User: The target is YML079W, an uncharacterized protein from Saccharomyces cerevisiae, and the binder is a 66-residue minibinder.

Target sequence: MSANVQEAANAAIEPASFVKVPMPEPPSSLQQLINDWQLIKHREGGYFKETDRSPYTMEVEKPVNGGSGNTEMVTRNQSTLIYYLLTPDSPIGKFHKNINRIIHILQRGKGQYVLVYPDGQVKSFKVGFDYKNGEVSQWVVPGGVFKASFLLPNEEFDNGFLISEVVVPGFDFEDHTFLKGEDELKHLVGPEKAAELAFLA

Starting binder: MPKIGIKNREDLEEVIREAEGMNREQLQALQKQAREEFLTDPDMTEEEEELYKELKRALNEIAKQQ

Modelled complex:
């Protein structure tokens, strides 16, 4: 199956003008979707809504701070589900990571993901339904990997990019960490790559 | 739901103290509100992020006792 992130073709990072300088407001069709679905601005960028949080819980081992190999038992909802939307007025999802893996599913439009691994490896791939040209429509980001995304121009969805995210075990914001600015990025990937990726931090 | 708005440790300790008296429904609403604030406040500082995570851990512990 060529839908796996590890099998996706590495893509050049060439953000469009509205990614570099976001527009003041979304196209009217996307604004209508935001209103109708009650999507709200995410601090990382874009809009989101949690549409499901499993009432069933599970106990999971969570690493204790510092990565010492010690763990603790924590309770989590079994799963969570969100919509996430990038628009020309909010075209970037800034770098962040989650302790647990996140399943991503394309709904409409086109975007691009950039992953930064703990060892400094950078992977970037395009998201869309044109599989013959290397676009993926399902992808899993491993736990502990920084991810960011940006909107790609497209007519099919009025320059929008809509996905679903499933987290198993379910999302808990204790597990979420933003990348702390360009200095952390330079440490991970070196100064040249950090300059290229700075618009995502 | 009312905004929590934790800015410092004194705010955090007050919210935790209040949470210890909450029933299950109230505690769930507080947890939901904290999650929404963490994910949506564009001006949240790194210090405030850590305070919210401390709150989350405390709320998880209080919920275990119910």
């Amino acid at each position: 199956m060529s839908a796996n992130v590890q099998e996706a073709a590495n893509a050049a990072i060439e953000p469009a003008s509205f990614v570099k300088v976001p527009m003041p407001e979304p196209p009217s069709s996307l604004q209508q979707l935001i209103n109708d679905w009650q999507l709200i601005k995410h601090r990382e960028g874009g809009y989101f809504k949690e549409t499901d949080r499993s009432p069933y819980t599970m106990e999971v081992e969570k690493p204790v701070n510092g990565g010492s190999g010690n763990t603790e038992m924590v309770t989590r909802n079994q799963s969570t589900l969100i919509y996430y939307l990038l628009t020309p007025d909010s075209p970037i999802g800034k770098f962040h990571k989650n302790i647990n893996r996140i399943i991503h599913i394309l709904q409409r439009g086109k975007g691009q993901y950039v992953l930064v691994y703990p060892d400094g490896q950078v992977k970037s791939f395009k998201v869309g339904f044109d599989y013959k040209n290397g676009e993926v429509s399902q992808w899993v980001v491993p736990g502990g990997v920084f991810k960011a995304s940006f909107l790609l121009p497209n007519e099919e969805f009025d320059n929008g990019f809509l996905i679903s995210e499933v987290v198993v075990p379910g999302f808990d914001f204790e597990d979420h960490t933003f990348l702390k600015g360009e200095d952390e990025l330079k440490h991970l990937v070196g100064p040249e790559k950090a300059a290229e990726l700075a618009f995502l931090a | 739901m009312p905004k929590i708005g934790i800015k410092n440790r004194e705010d955090l300790e007050e919210v935790i103290r209040e949470a210890e008296g909450m029933n299950r429904e109230q505690l769930q609403a507080l947890q939901k509100q904290a999650r929404e604030e963490f994910l949506t406040d564009p001006d949240m500082t790194e210090e405030e992020e850590e305070l919210y995570k401390e709150l989350k851990r405390a709320l998880n512990e209080i919920a275990k006792q119910q």

What is the site like?

Model: It mixes nonpolar target residues (I40, F48, F171, F173) with histidines (H42, H176) and charged residues such as R43, D172 and E174. The binder meets them with helix 2, helix 3 and the connecting loop. All structures and binding changes here are computed, not measured, and reflect how a prediction rates each variant's interface. Each step starts from the parent, the best design so far.

User: What does F to Y at position 38 do?

Model: It scores slightly above the start and becomes the parent. This helix 2 residue still rests against target F173 and H176, and its backbone still bonds to target R43. The tyrosine adds hydrogen bonds to the side chain and backbone of H176, which may explain the small gain.

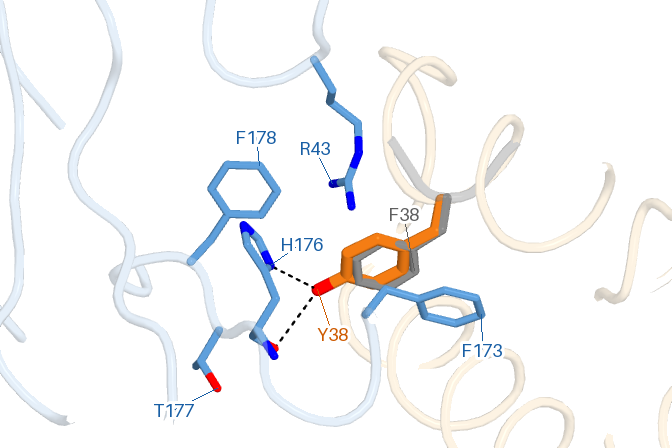
F to Y at position 38, with the old side chain gray, the new one orange, and target R43, F173, H176, T177 and F178 blue. These views use one predicted model apiece and draw its polar contacts as dashes; some don't hold up in repeat predictions, and the text doesn't count them.

User: What about E to S at position 49, E to R at 54, K to A at 56 and K to A at 64 together?

Model: The variant is predicted to bind worse, so the parent stays. Along helix 3, S49 trades a salt bridge with target R43 for a hydrogen bond, while A56 and A64 lose salt bridges to target D172 and E59. Position 54 has no lasting contact either way. Lost charge pairing may be responsible, but no single substitution can be blamed.

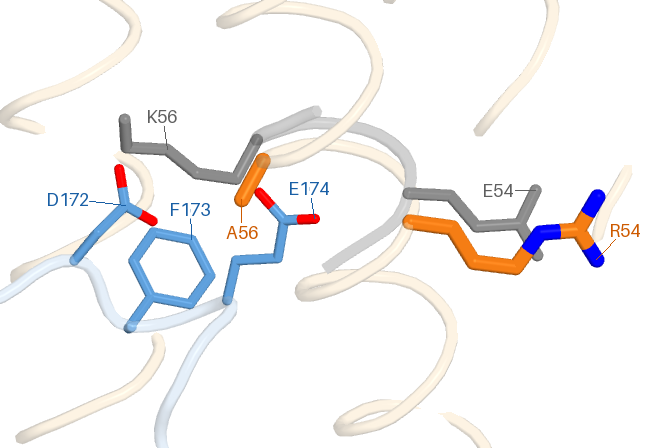
K to A at position 56 and E to R at 54, with target D172, F173 and E174.

User: And E to I at position 36?

Model: It scores slightly above the parent and is carried forward. The glutamate on helix 2 has no stable partner, whereas isoleucine just grazes target I40. A nonpolar neighbor may suit I40, though so light a contact explains little.

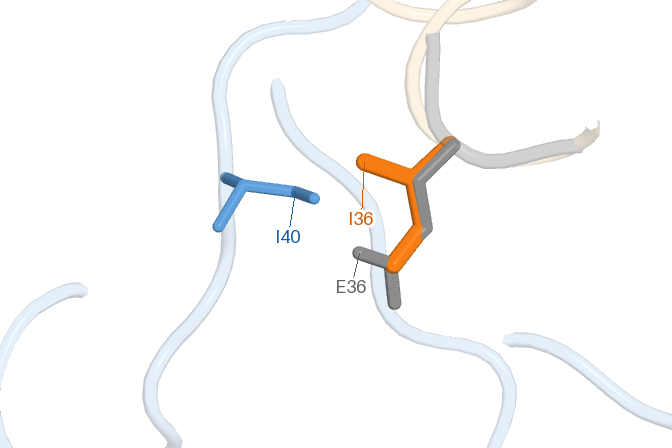
E to I at position 36, with target I40.

User: How does E to D at position 46 fare?

Model: It scores about level with the parent and is not kept. Both acids lie against target K180 from helix 3. Aspartate adds a salt bridge to it, without evident benefit.

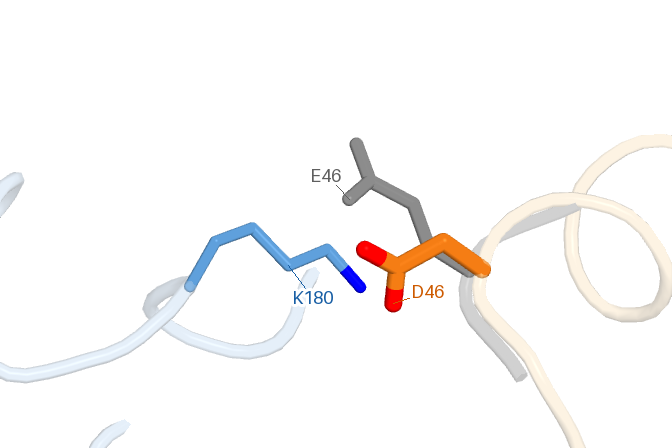
E to D at position 46, with target K180.

User: What if a step combines I to V at position 4, Y to F at 38, K to R at 53 and K to S at 56?

Model: That design is predicted to bind more weakly and is dropped. F38 loses the hydrogen bonds to target H176, and S56 replaces the salt bridge to target D172 with a hydrogen bond. Binder R53 keeps the lysine's contacts with target E174 and H176, and loop position 4 still has no stable contact. The polar losses could matter, but their effects are not separated here.

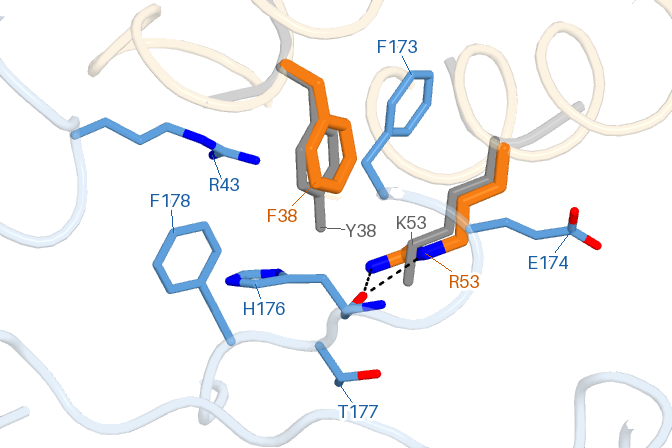
Y to F at position 38 and K to R at 53, with target residues including F173, E174 and H176.

User: What about L to Q at position 39?

Model: Predicted binding is about unchanged, and leucine stays. Glutamine on helix 2 fits against the same target residues, H42, F48 and F171, and preserves the backbone bonds to target H42 and R43. Reach may matter more here than being strictly nonpolar.

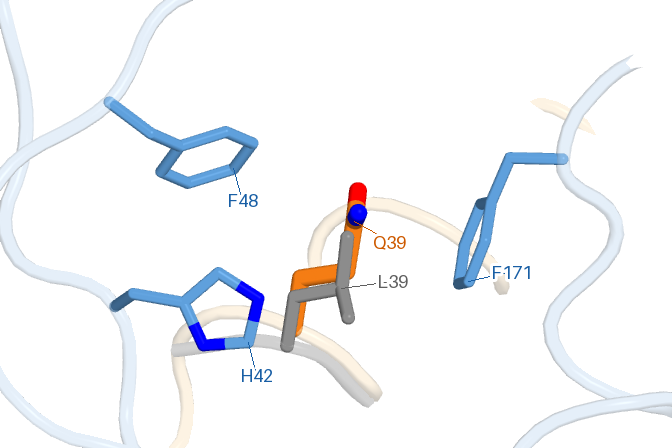
L to Q at position 39, with target H42, F48 and F171.

User: And Y to F at position 38 alone?

Model: It scores about the same as the parent, which retains Y38. The hydrogen bonds to target H176 disappear, but the ring still sits against target F173 and H176. Given the slight gain earlier, the hydroxyl seems to contribute little, and its removal alone does not explain the preceding combined loss.

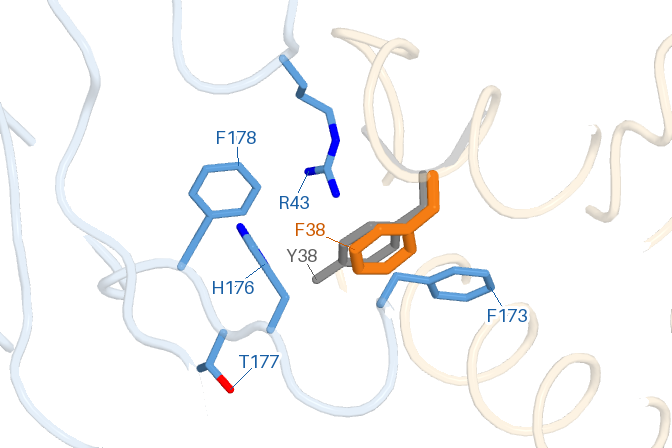
Y to F at position 38, with target residues including R43, F173 and H176.

User: What happens with T to W at position 40?

Model: It scores far below the parent and is discarded. Threonine, at the end of helix 2, nestles against target I40 and F48. Tryptophan leaves both for target K41, and binder A34 loses contact with target F173. The large ring probably cannot fit where threonine sits.

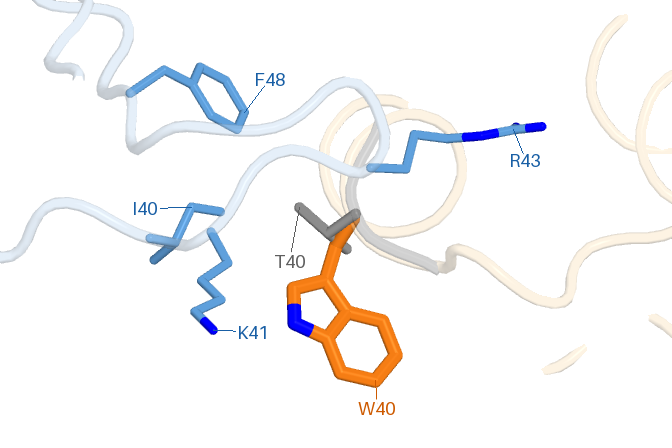
T to W at position 40, with target I40, K41, R43 and F48.

User: How about K to L at position 64?

Model: The prediction hardly moves, so the parent stands. This helix 3 lysine only brushes target E59, M73 and T75, and leucine only brushes T75. The position appears peripheral.

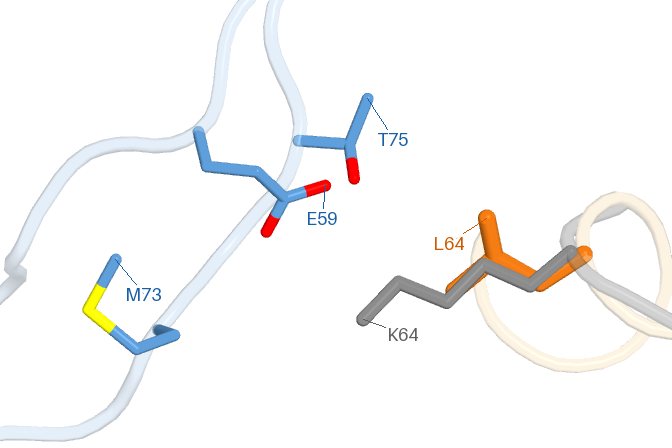
K to L at position 64, with target E59, M73 and T75.

User: What does K to A at position 56 do by itself?

Model: It scores on a par with the parent and is not adopted. Alanine gives up the salt bridge to target D172 but still touches target F173. That bridge looks dispensable, so its loss alone is unlikely to explain either earlier combination.

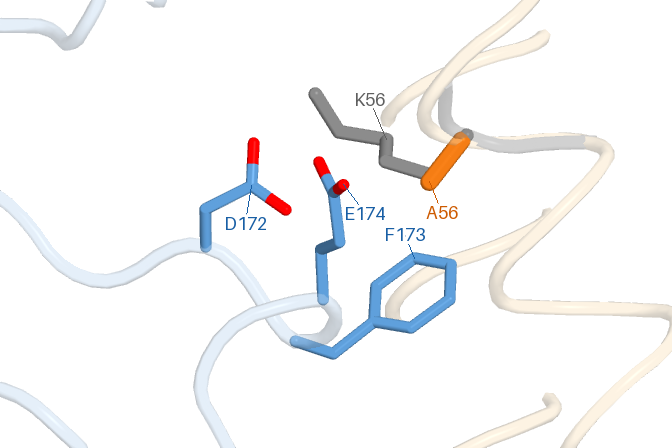
K to A at position 56, with target D172, F173 and E174.

User: And T to D at position 40?

Model: It is predicted to bind far more weakly, and threonine remains. Aspartate loses the packing with target I40 and F48 and only skims target K41 and R43. A charge probably suits that nonpolar patch poorly. Tryptophan forfeits the same contacts, suggesting that threonine's fit matters.

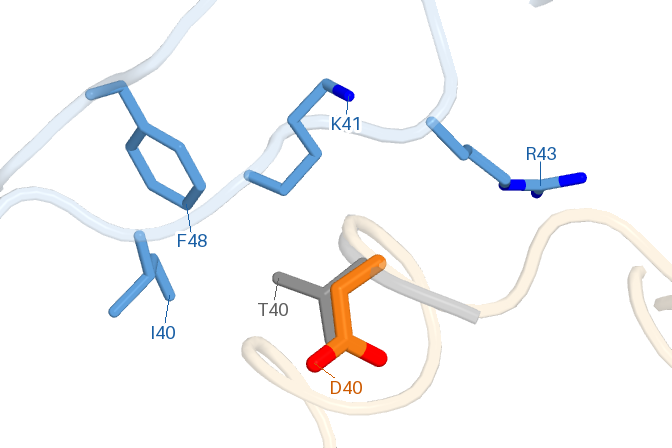
T to D at position 40, with target I40, K41, R43 and F48.

User: What about R to A at position 17, E to R at 20, R to M at 35 and K to Q at 56?

Model: This variant is predicted to bind better, and all four substitutions enter the parent. On helix 2, binder R35 forms a salt bridge with target E50 but lies near the like charge of target R53. Methionine sheds both interactions while staying against target F171 and F173. Q56 hydrogen bonds to target D172 in place of the salt bridge, and helix 1 positions 17 and 20 make no lasting contact. Relief of repulsion is plausible, but no variant isolates M35.

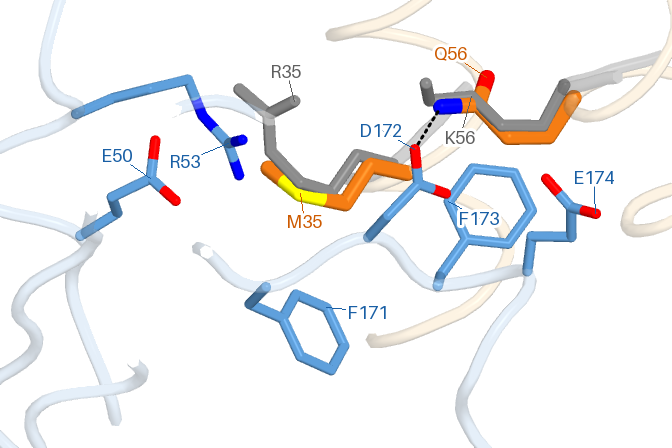
R to M at position 35 and K to Q at 56, with target residues including E50, R53, F171, D172 and F173.

User: How does L to N at position 39 turn out?

Model: It scores below the new parent and is set aside. Asparagine keeps the backbone bonds and the contacts with target H42 and F48, but no longer reaches target F171. Since the longer glutamine does reach it and is tolerated, length is a likelier cause than polarity.

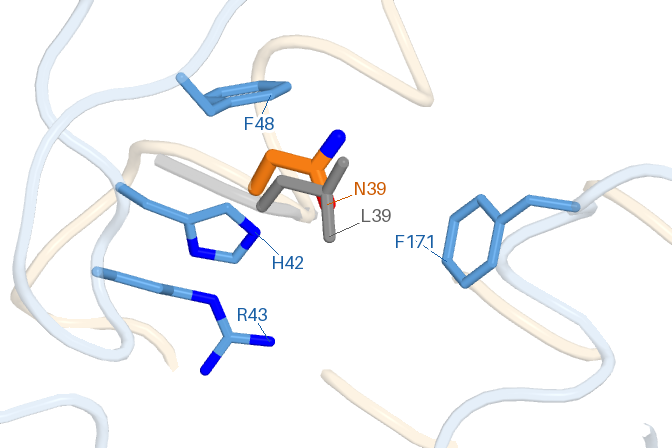
L to N at position 39, with target H42, R43, F48 and F171.

User: And M to Y at position 44?

Model: It roughly ties with the parent, so methionine stays. This loop residue keeps its backbone bond to target R43, and tyrosine adds packing there. Binder Y38 and E49 lose interactions with that arginine, perhaps offsetting the addition.

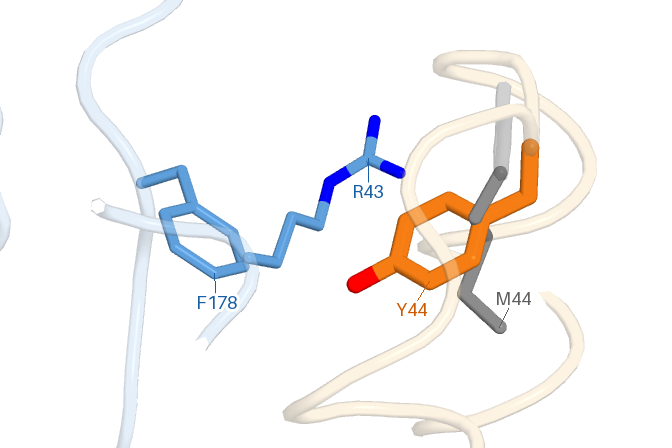
M to Y at position 44, with target R43 and F178.

User: What comes of Y to K at position 38, T to L at 40, E to D at 46 and K to T at 53?

Model: The combination scores far below the parent and is rejected. The prediction cannot place this binder reliably, so its contacts are unknown. In the parent, Y38 meets target F173, H176 and F178, T40 meets target I40 and F48, and K53 bonds to target H176 and T177. D46 is tolerated alone and position 40 is sensitive, but the cause remains unresolved.

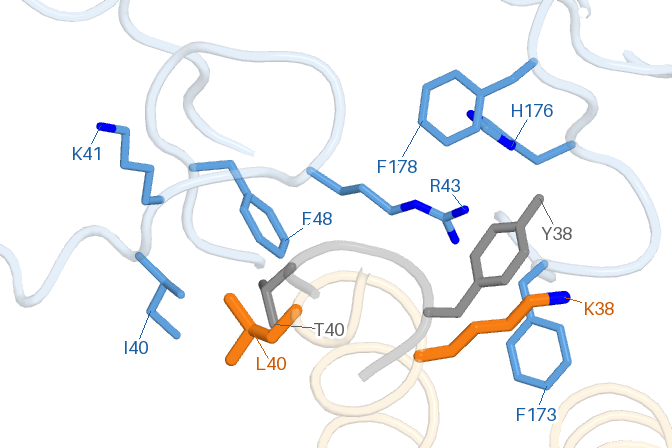
Y to K at position 38 and T to L at 40, with target residues including I40, F48, F173 and H176.

User: What about M to Q at position 44?

Model: It is predicted to bind about as well as the parent, which is retained. A side-chain hydrogen bond to target R43 replaces the backbone one, while binder Y38 loses its own bond to R43. This loop position seems tolerant.

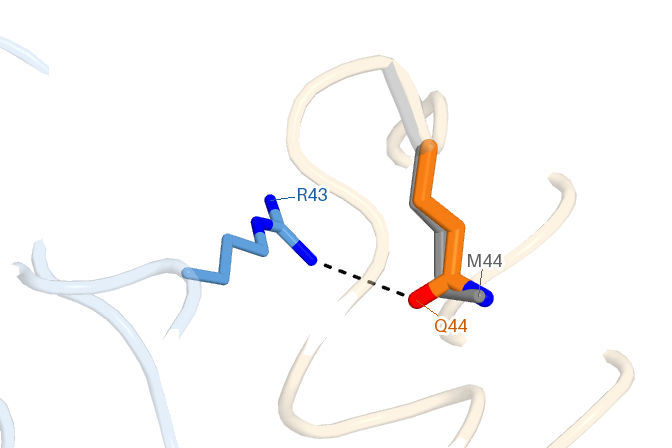
M to Q at position 44, with target R43.

User: Which design is best overall?

Model: The one carrying A17, R20, M35, I36, Y38 and Q56. It is predicted to bind far better than the start, with a confidently modelled interface.

Final binder: MPKIGIKNREDLEEVIAEARGMNREQLQALQKQAMIEYLTDPDMTEEEEELYKELQRALNEIAKQQ

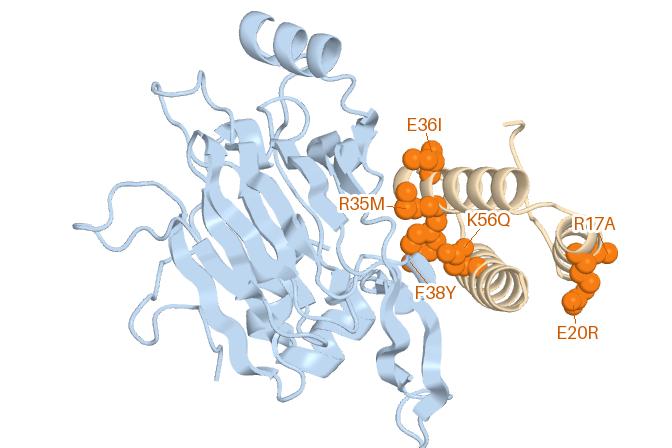
The whole final complex, with the target pale blue, the binder pale orange and side chains that differ from the start as orange spheres.

User: What does this target want from a binder?

Model: The predictions favor an interface centered on binder positions 38 to 40. Position 38 suits an aromatic ring against target F173 and H176, with at most a slight edge for tyrosine. Position 39 needs enough length to reach target F171, as leucine and glutamine have. Position 40 favors small, uncharged threonine against target I40 and F48.

Methionine at 35 and glutamine at 56 are favored only as part of a group, and isoleucine at 36 helps slightly. Binder E49 and K53 supply polar contacts to target R43 and H176, though neither is tested alone. Positions 44, 46, 56 and 64 tolerate the single substitutions tried. The predictions argue against shortening position 39 and, most strongly, against a bulky ring or negative charge at position 40.